Interviewer: How does a small protein grip a surface of tryptophans and tyrosines, whose rings need covering and whose polar atoms need partners? That is the problem posed by this site on a bacterial DUF4261 domain-containing protein.

The target is: PVFNWIWFGLYRTEKGISGYTYGMECFGKDELEIIDADAQPSDVRDFLSSLASYVLEYDVTLHDGETIGFSADEKHSIVRSQGVALPDRMTLKISYGIS

The starting minibinder, 92 residues long, is: MKLYKKVGGLTLYVEEDEDGKNLTVTLTPPEGEILVYDTLEEHQEARKLAEEAIEIVREFLKKHGFDSISLENLRKLKEKGINVEMKNYGNQ

This is the structural model for those sequences.
Amino acid sequence: PVFNWIWFGLYRTEKGISGYTYGMECFGKDELEIIDADAQPSDVRDFLSSLASYVLEYDVTLHDGETIGFSADEKHSIVRSQGVALPDRMTLKISYGIS
Amino acid sequence: MKLYKKVGGLTLYVEEDEDGKNLTVTLTPPEGEILVYDTLEEHQEARKLAEEAIEIVREFLKKHGFDSISLENLRKLKEKGINVEMKNYGNQ
């Protein structure tokens, strides 16, 4: 399955845990990033993994300004901007740890 | 053919069988752990292995007549009995 083609990079910053995907672009999708999450690395990786799987399995295109969630109480805003870990391309920043 | 490389705790394994019909590319963090780098700079060194893994697959596809990675091209290869498997234990 194409999900196994996606590598998840996690790194610490002075503000929290950041993570991103590498490989989504092989399948025509923007890479995903979470910046400075107040969360455990496993929470960040699991969220990125779940979102990447959703995007690839259902051939979803996420858009700048949209909000997504895996449950009724979960809302994550999406901003398309210059990548932080991937500064040579635009990526989707997904808010994480809000509410 | 077999290739082994390790950078920043991440290990790249590549195995291509004798007749060139099966390629396996494996990226492995330390057993049982989520690999988290202390800085963006350290992570960038390890990402070079992920970049290399993709390039190895891209070159394999070129050898079989495809100039890009895509679901369609992977499907066409499989129809010809040519398999590419990516194993990424960082996703577990």

Designer: The binder lays its first helix across the target's Trp7, Tyr20 and Tyr22, and surrounds the target's Trp5 with hydrophobic side chains. Every structure and outcome here is a model's prediction, not a measurement. Each variant is compared with the parent, the best design so far.

Interviewer: Binder Gln44 grazes target Ala85, and Gly90's backbone hydrogen-bonds to target Arg45. Would Q44E with G90Y be a gain or a loss for binding?

Designer: A predicted gain, giving a new parent. Glu44 finds no steady partner, while Tyr90 rests against target Phe8. The added aromatic contact may help, though the changes aren't tested separately.

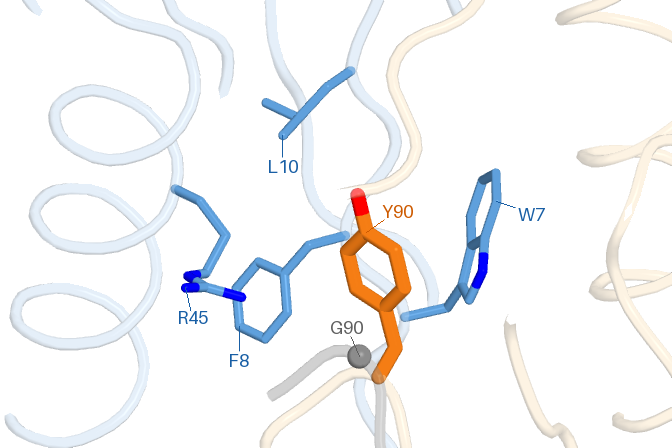
G90Y near target Phe8 and Arg45, with the old side chain gray, the new orange and the target blue. Throughout, dashed lines are the polar contacts of just the one model drawn; the discussion ignores those that don't recur across predictions.

Interviewer: Met86 lies on target Trp5, and Tyr90 on target Phe8. What do M86F and Y90N do to the strength of the complex?

Designer: They weaken it in the model, so the parent stays. Phe86 still covers Trp5, and Asn90 reaches the target's Trp7, Phe8 and Arg45. Binder Asn88 leaves target Asn4, but the contacts offer no clear explanation.

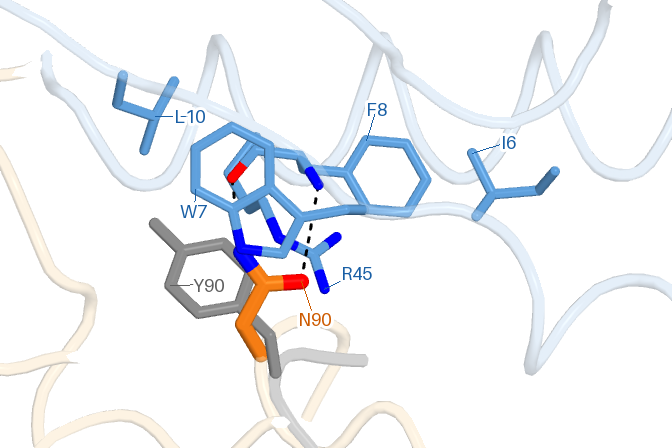
Y90N beside target Trp7, Phe8 and Arg45.

Interviewer: Arg47 touches target Trp7, Tyr20 and Leu86; Asn91 bonds to the backbone of target Phe3 and Ile6. Tell me what R47K and N91H do to affinity.

Designer: They leave predicted affinity about unchanged, and neither is kept. Lys47 retains Tyr20, while His91 loses those bonds. Binder Asn88 gains backbone bonds, perhaps compensating.

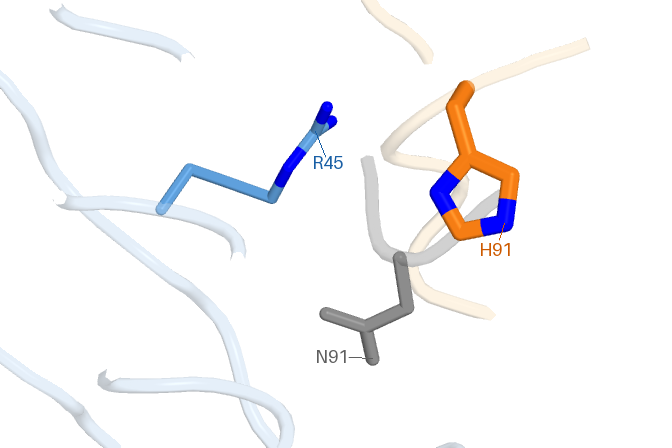
N91H near target Arg45, with the old binder overlaid on the new pose.

Interviewer: His43 contacts target Tyr11 and hydrogen-bonds to target Tyr20; Met86 covers target Trp5. Is H43A with M86F a gain or a loss?

Designer: A computed gain, and both carry forward. Ala43 keeps only Tyr11, Phe86 stays on Trp5, and binder Arg47 reaches target Tyr22. A smaller residue may let the helix settle, although binder Asp38 loses its salt bridge to target Arg12.

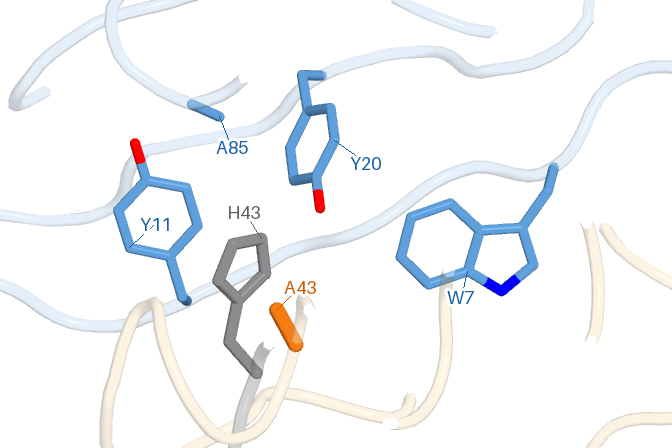
H43A among target Trp7, Tyr11 and Tyr20.

Interviewer: Ala46 skims target Trp7, and Asn91 touches target Phe3. How do A46L and N91E affect the complex's strength?

Designer: They weaken it greatly in the prediction and are dropped. Leu46 has no lasting contact, Glu91 meets target Asn4, and binder Arg47 comes off Trp7. Leucine may be too bulky here.

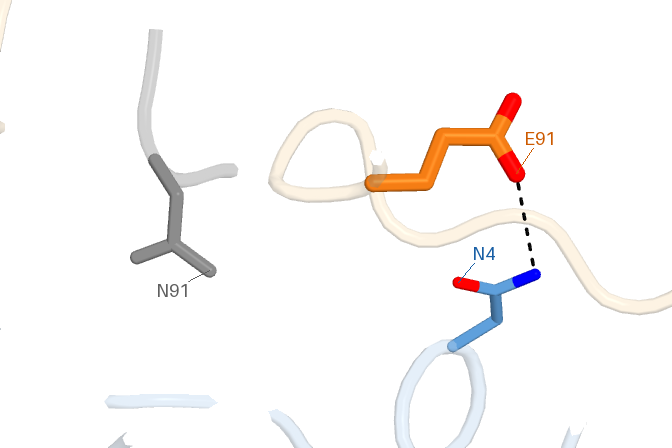
N91E by target Asn4, with the old binder overlaid on the new pose.

Interviewer: Again Ala46 skims target Trp7, while Arg47 spans the target's Trp7, Tyr20 and Tyr22. What do A46R and R47A do to affinity?

Designer: They lower predicted affinity sharply, so the parent stands. Arg46 only brushes Trp7 and Tyr20, and Ala47 holds just Tyr20. Moving the arginine one position apparently cannot replace its coverage of three rings.

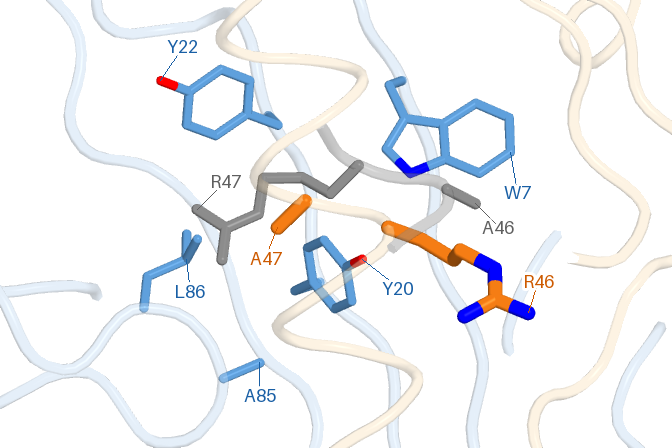
R47A and A46R facing target Trp7, Tyr20 and Tyr22.

Interviewer: Glu44 grazes target Tyr20 and Ala85; Phe86 sits on target Trp5. Would E44A with F86E be a gain or a loss?

Designer: Neither, as modelled, and we keep the parent. Ala44 remains marginal, and Glu86 still lies on Trp5, presumably through its methylene groups. A ring seems optional there.

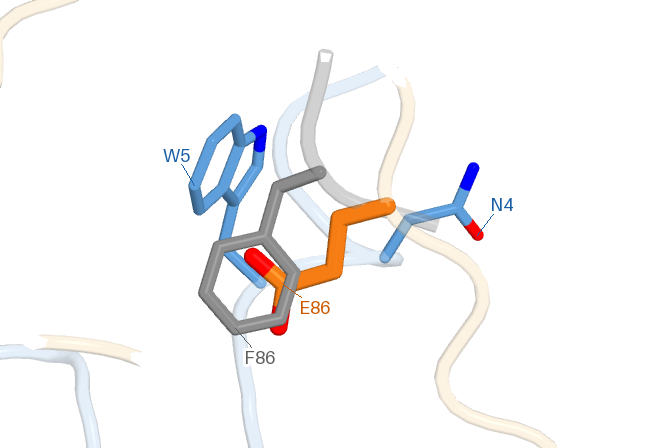
F86E beside target Asn4 and Trp5.

Interviewer: Binder Leu10 touches target Trp7, and Glu51 target Tyr22. What do L10M and E51M do to the complex?

Designer: Nothing notable is predicted, so neither stays. Met10 loosens from Trp7, while Met51 keeps Tyr22, suggesting that this contact needs no charge.

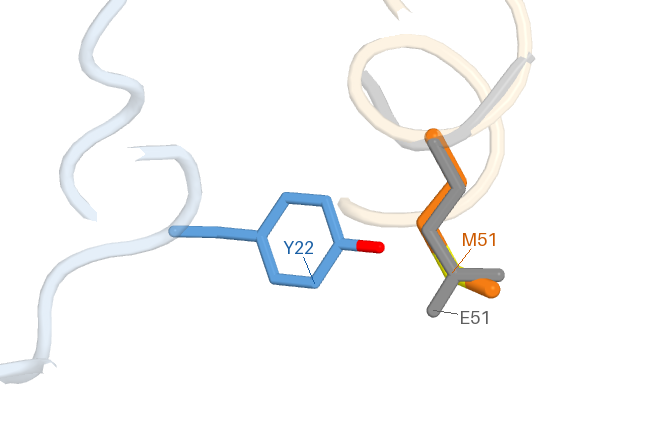
E51M against target Tyr22.

Interviewer: Ala50 touches target Trp7, Arg58 skims target Cys26, and Leu71 meets target Val2. Tell me what A50N, R58E and L71P do to affinity.

Designer: Expected affinity falls steeply, and all are discarded. Asn50 stays on Trp7, but Glu58 and Pro71 hold nothing, and binder Ile54 loses target Tyr22 and Cys26. An amide on the ring could be costly, or proline could distort the second helix.

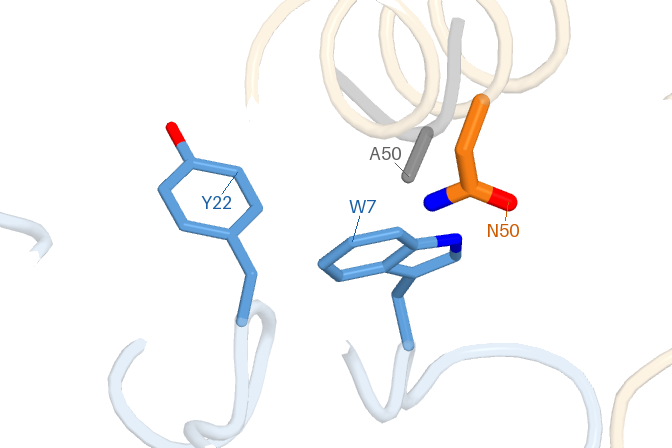
A50N near target Trp7 and Tyr22.

Interviewer: Binder Leu10 rests on target Trp7, and Leu40 on target Tyr11 and Ala85. Is L10Y with L40R a gain or a loss?

Designer: Neither, by prediction; the parent remains. Both preserve those contacts, and Arg40 adds a hydrogen bond to target Val84's backbone. That bond may do little more than replace one to water.

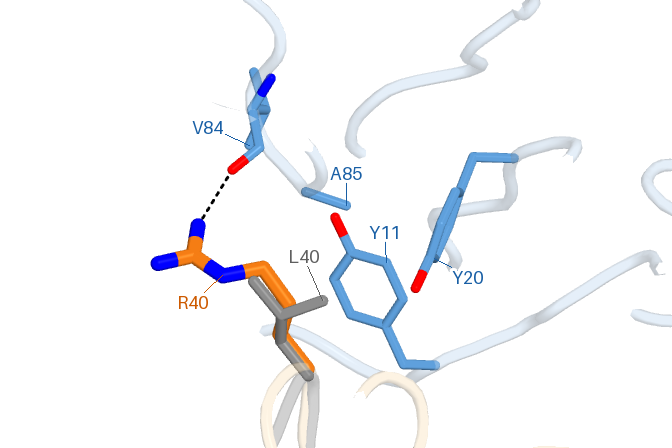
L40R near target Tyr11, Val84 and Ala85.

Interviewer: Val57 contacts target Trp5, and in this parent Tyr90 contacts target Trp7. What do V57L and Y90F do to the complex's strength?

Designer: Nothing notable in the model, and they aren't retained. Each keeps its tryptophan, and Phe90's backbone bonds to target Arg45. The tyrosine hydroxyl looks dispensable.

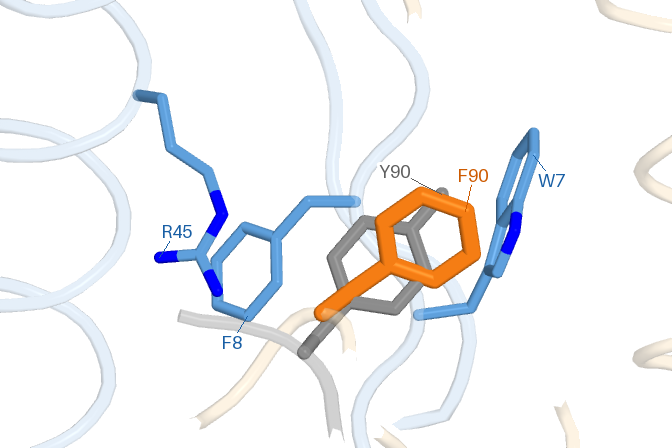
Y90F beside target Trp7, Phe8 and Arg45.

Interviewer: Thr39 brushes target Tyr11 and Arg12; Ala50 and Tyr90 touch target Trp7. What do T39S, A50V and Y90N do to affinity?

Designer: They raise predicted affinity, making a new parent. Ser39 stays peripheral, Val50 bridges target Trp7 and Tyr22, and Asn90's backbone bonds to target Arg45. Binder Asn88 pairs backbone to backbone with target Asn4. Valine plausibly fills space between the rings, but shares the credit. Y90N appeared in a losing variant earlier, so context matters.

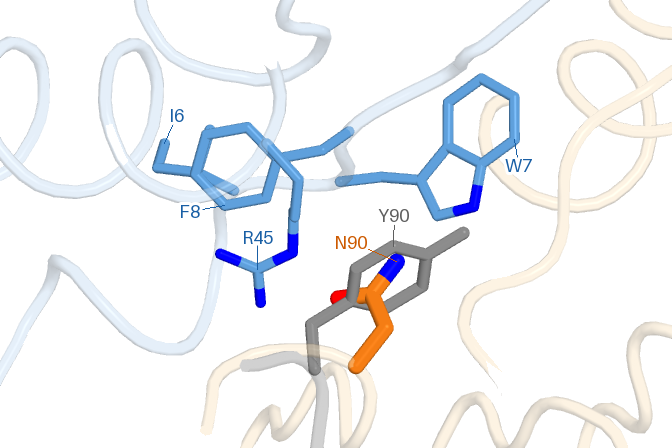
Y90N near target Ile6, Trp7, Phe8 and Arg45.

Interviewer: Leu71 lies against target Val2 and Phe27, while Asn91 now has no steady partner. Would L71A with N91L be a gain or a loss?

Designer: Neither is predicted, so the parent holds. Ala71 just grazes Phe27, and Leu91 stays unengaged. Both positions seem peripheral.

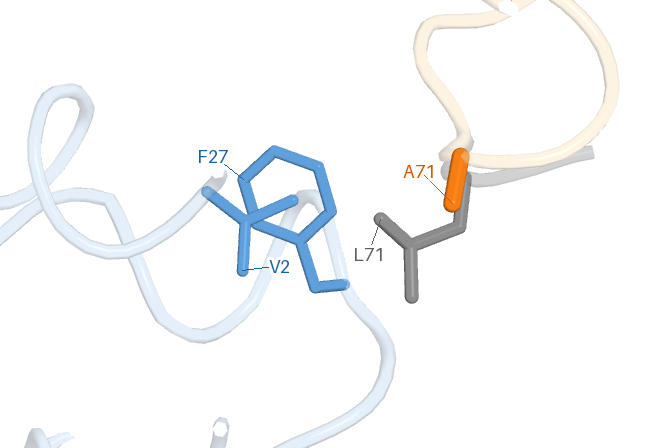
L71A near target Val2 and Phe27.

Interviewer: Glu44 skims target Tyr20, and Glu51 touches target Tyr22. Asn88 bonds to the backbone of target Asn4 and Trp5 and contacts Ile6 and Trp7. What do E44I, E51M and N88Y do to the complex?

Designer: They weaken the modelled complex severely and are dropped. Ile44 makes only glancing contact, and Met51 keeps Tyr22. Tyr88 retains the Asn4 pairing and Trp7, but loses the other bonds and Ile6. Since E51M was tolerated before, I suspect the missing amide.

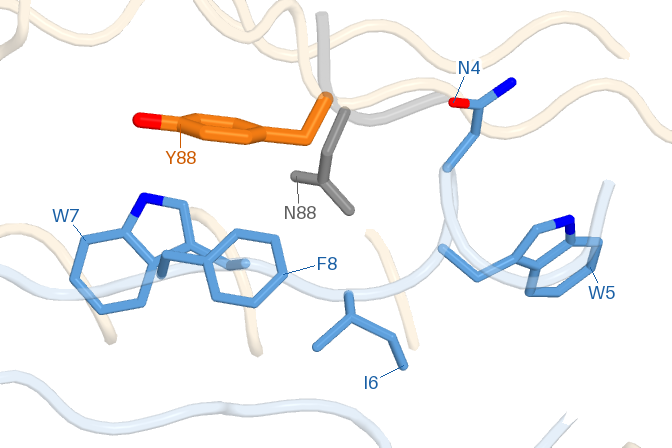
N88Y along target Asn4 through Phe8.

Interviewer: Arg47 covers target Trp7, Tyr20, Tyr22 and Leu86; Gln92 brushes target Arg45. Tell me what R47E and Q92M do to affinity.

Designer: Computed affinity hardly moves, so neither is adopted. Glu47 touches all three rings and hydrogen-bonds to Tyr20, while Met92 stays marginal. Reach apparently matters more than charge at 47.

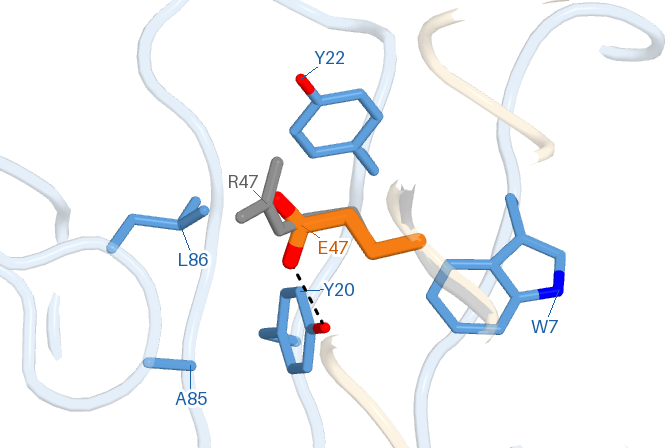
R47E among target Trp7, Tyr20 and Tyr22.

Interviewer: Binder Val57 and Val84 both touch target Trp5. Is V57S with V84I a gain or a loss?

Designer: A predicted gain, and this becomes the parent. Both stay on Trp5, while binder Arg47 gains a bond to target Tyr20 and Leu71 loses its contacts. One side chain shrinking as the other grows may seat the indole better.

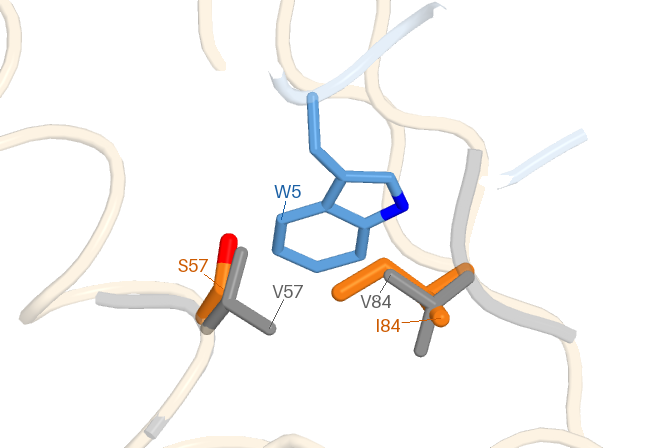
V57S and V84I around target Trp5.

Interviewer: Ile69 contacts target Trp5, Cys26 and Phe27, and Gln92 grazes target Arg45. How do I69K and Q92N affect the complex's strength?

Designer: They weaken it in the model and aren't kept. Neither new residue holds the target, and binder Leu74 loses Phe27. Lysine's charge probably suits that hydrophobic patch poorly.

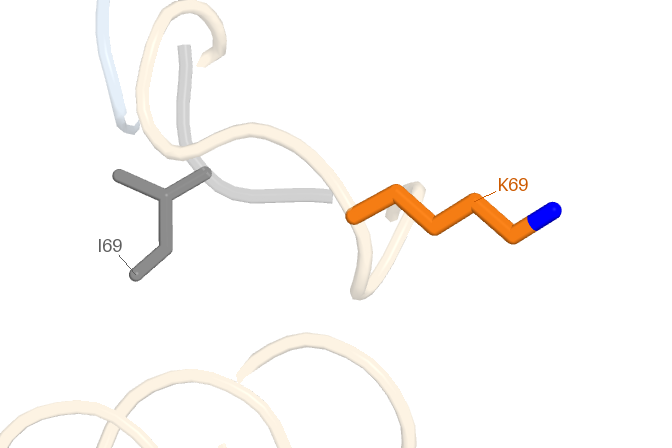
I69K with the old binder overlaid on the new pose and no target residue within drawing range.

Interviewer: Ala43 touches target Tyr11; Ser70 skims target Cys26 and Phe27. What do A43L and S70Y do to affinity?

Designer: They lower predicted affinity, so the parent stays. Tyr70 only brushes Cys26. Leu43 adds target Trp7, Gly9 and Tyr20, but binder Tyr37 and Ala46 lose their hold on Tyr11 and Trp7 respectively. Its bulk may displace its neighbours.

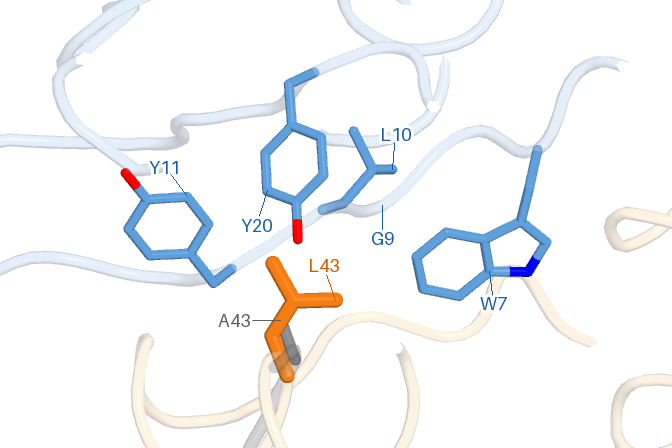
A43L among target Trp7, Gly9, Tyr11 and Tyr20.

Interviewer: Ile84 rests on target Trp5. Asn90 now bonds to the backbone of target Ile6 and Phe8, and to Arg45. Would I84L with N90A be a gain or a loss?

Designer: Neither, as computed, so the parent is kept. Leu84 keeps Trp5, while Ala90 gives up those bonds. New contacts from binder Phe86 to target Asn4 may offset that.

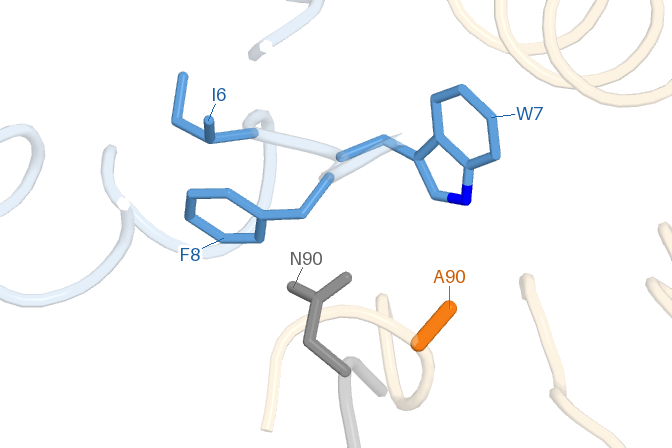
N90A near target Ile6, Trp7 and Phe8.

Interviewer: Which design is best overall?

Designer: The one carrying T39S, H43A, Q44E, A50V, V57S, V84I, M86F and G90N. Its modelled interface is confident, and it is predicted to bind far better than the start.

Its sequence is: MKLYKKVGGLTLYVEEDEDGKNLTVTLTPPEGEILVYDSLEEAEEARKLVEEAIEISREFLKKHGFDSISLENLRKLKEKGINIEFKNYNNQ

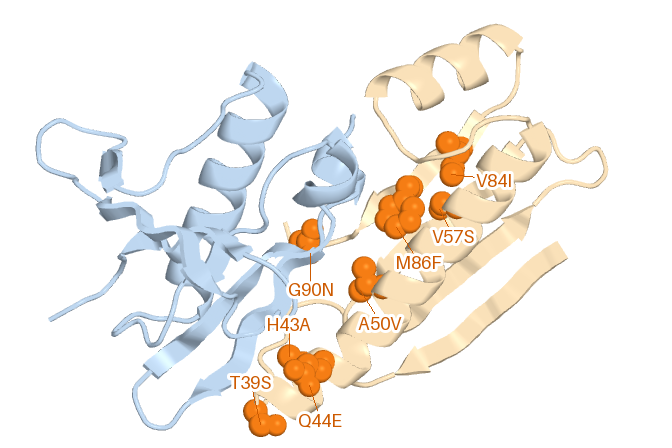
The final complex, target pale blue and binder pale orange, with side chains that differ from the start as orange spheres.

Interviewer: What does this target want from a binder?

Designer: The predictions favor close coverage of its rings. Against the target's Trp7, Tyr20 and Tyr22, they favor a long side chain of either charge at binder position 47, valine at 50, and alanines at 43 and 46. Around target Trp5, they favor hydrophobic residues at 69 and 84 with a small one at 57; 86 is more permissive.

Binder Asn88 supplies hydrogen bonds to the target's backbone, and Tyr37 keeps its backbone pairing with target Leu10 and Arg12. Since changes came in groups, the cautions are inferences: avoid bulk at 43 and 46, a polar residue at 50, a stub at 47, lysine at 69, proline at 71 and a ring at 88.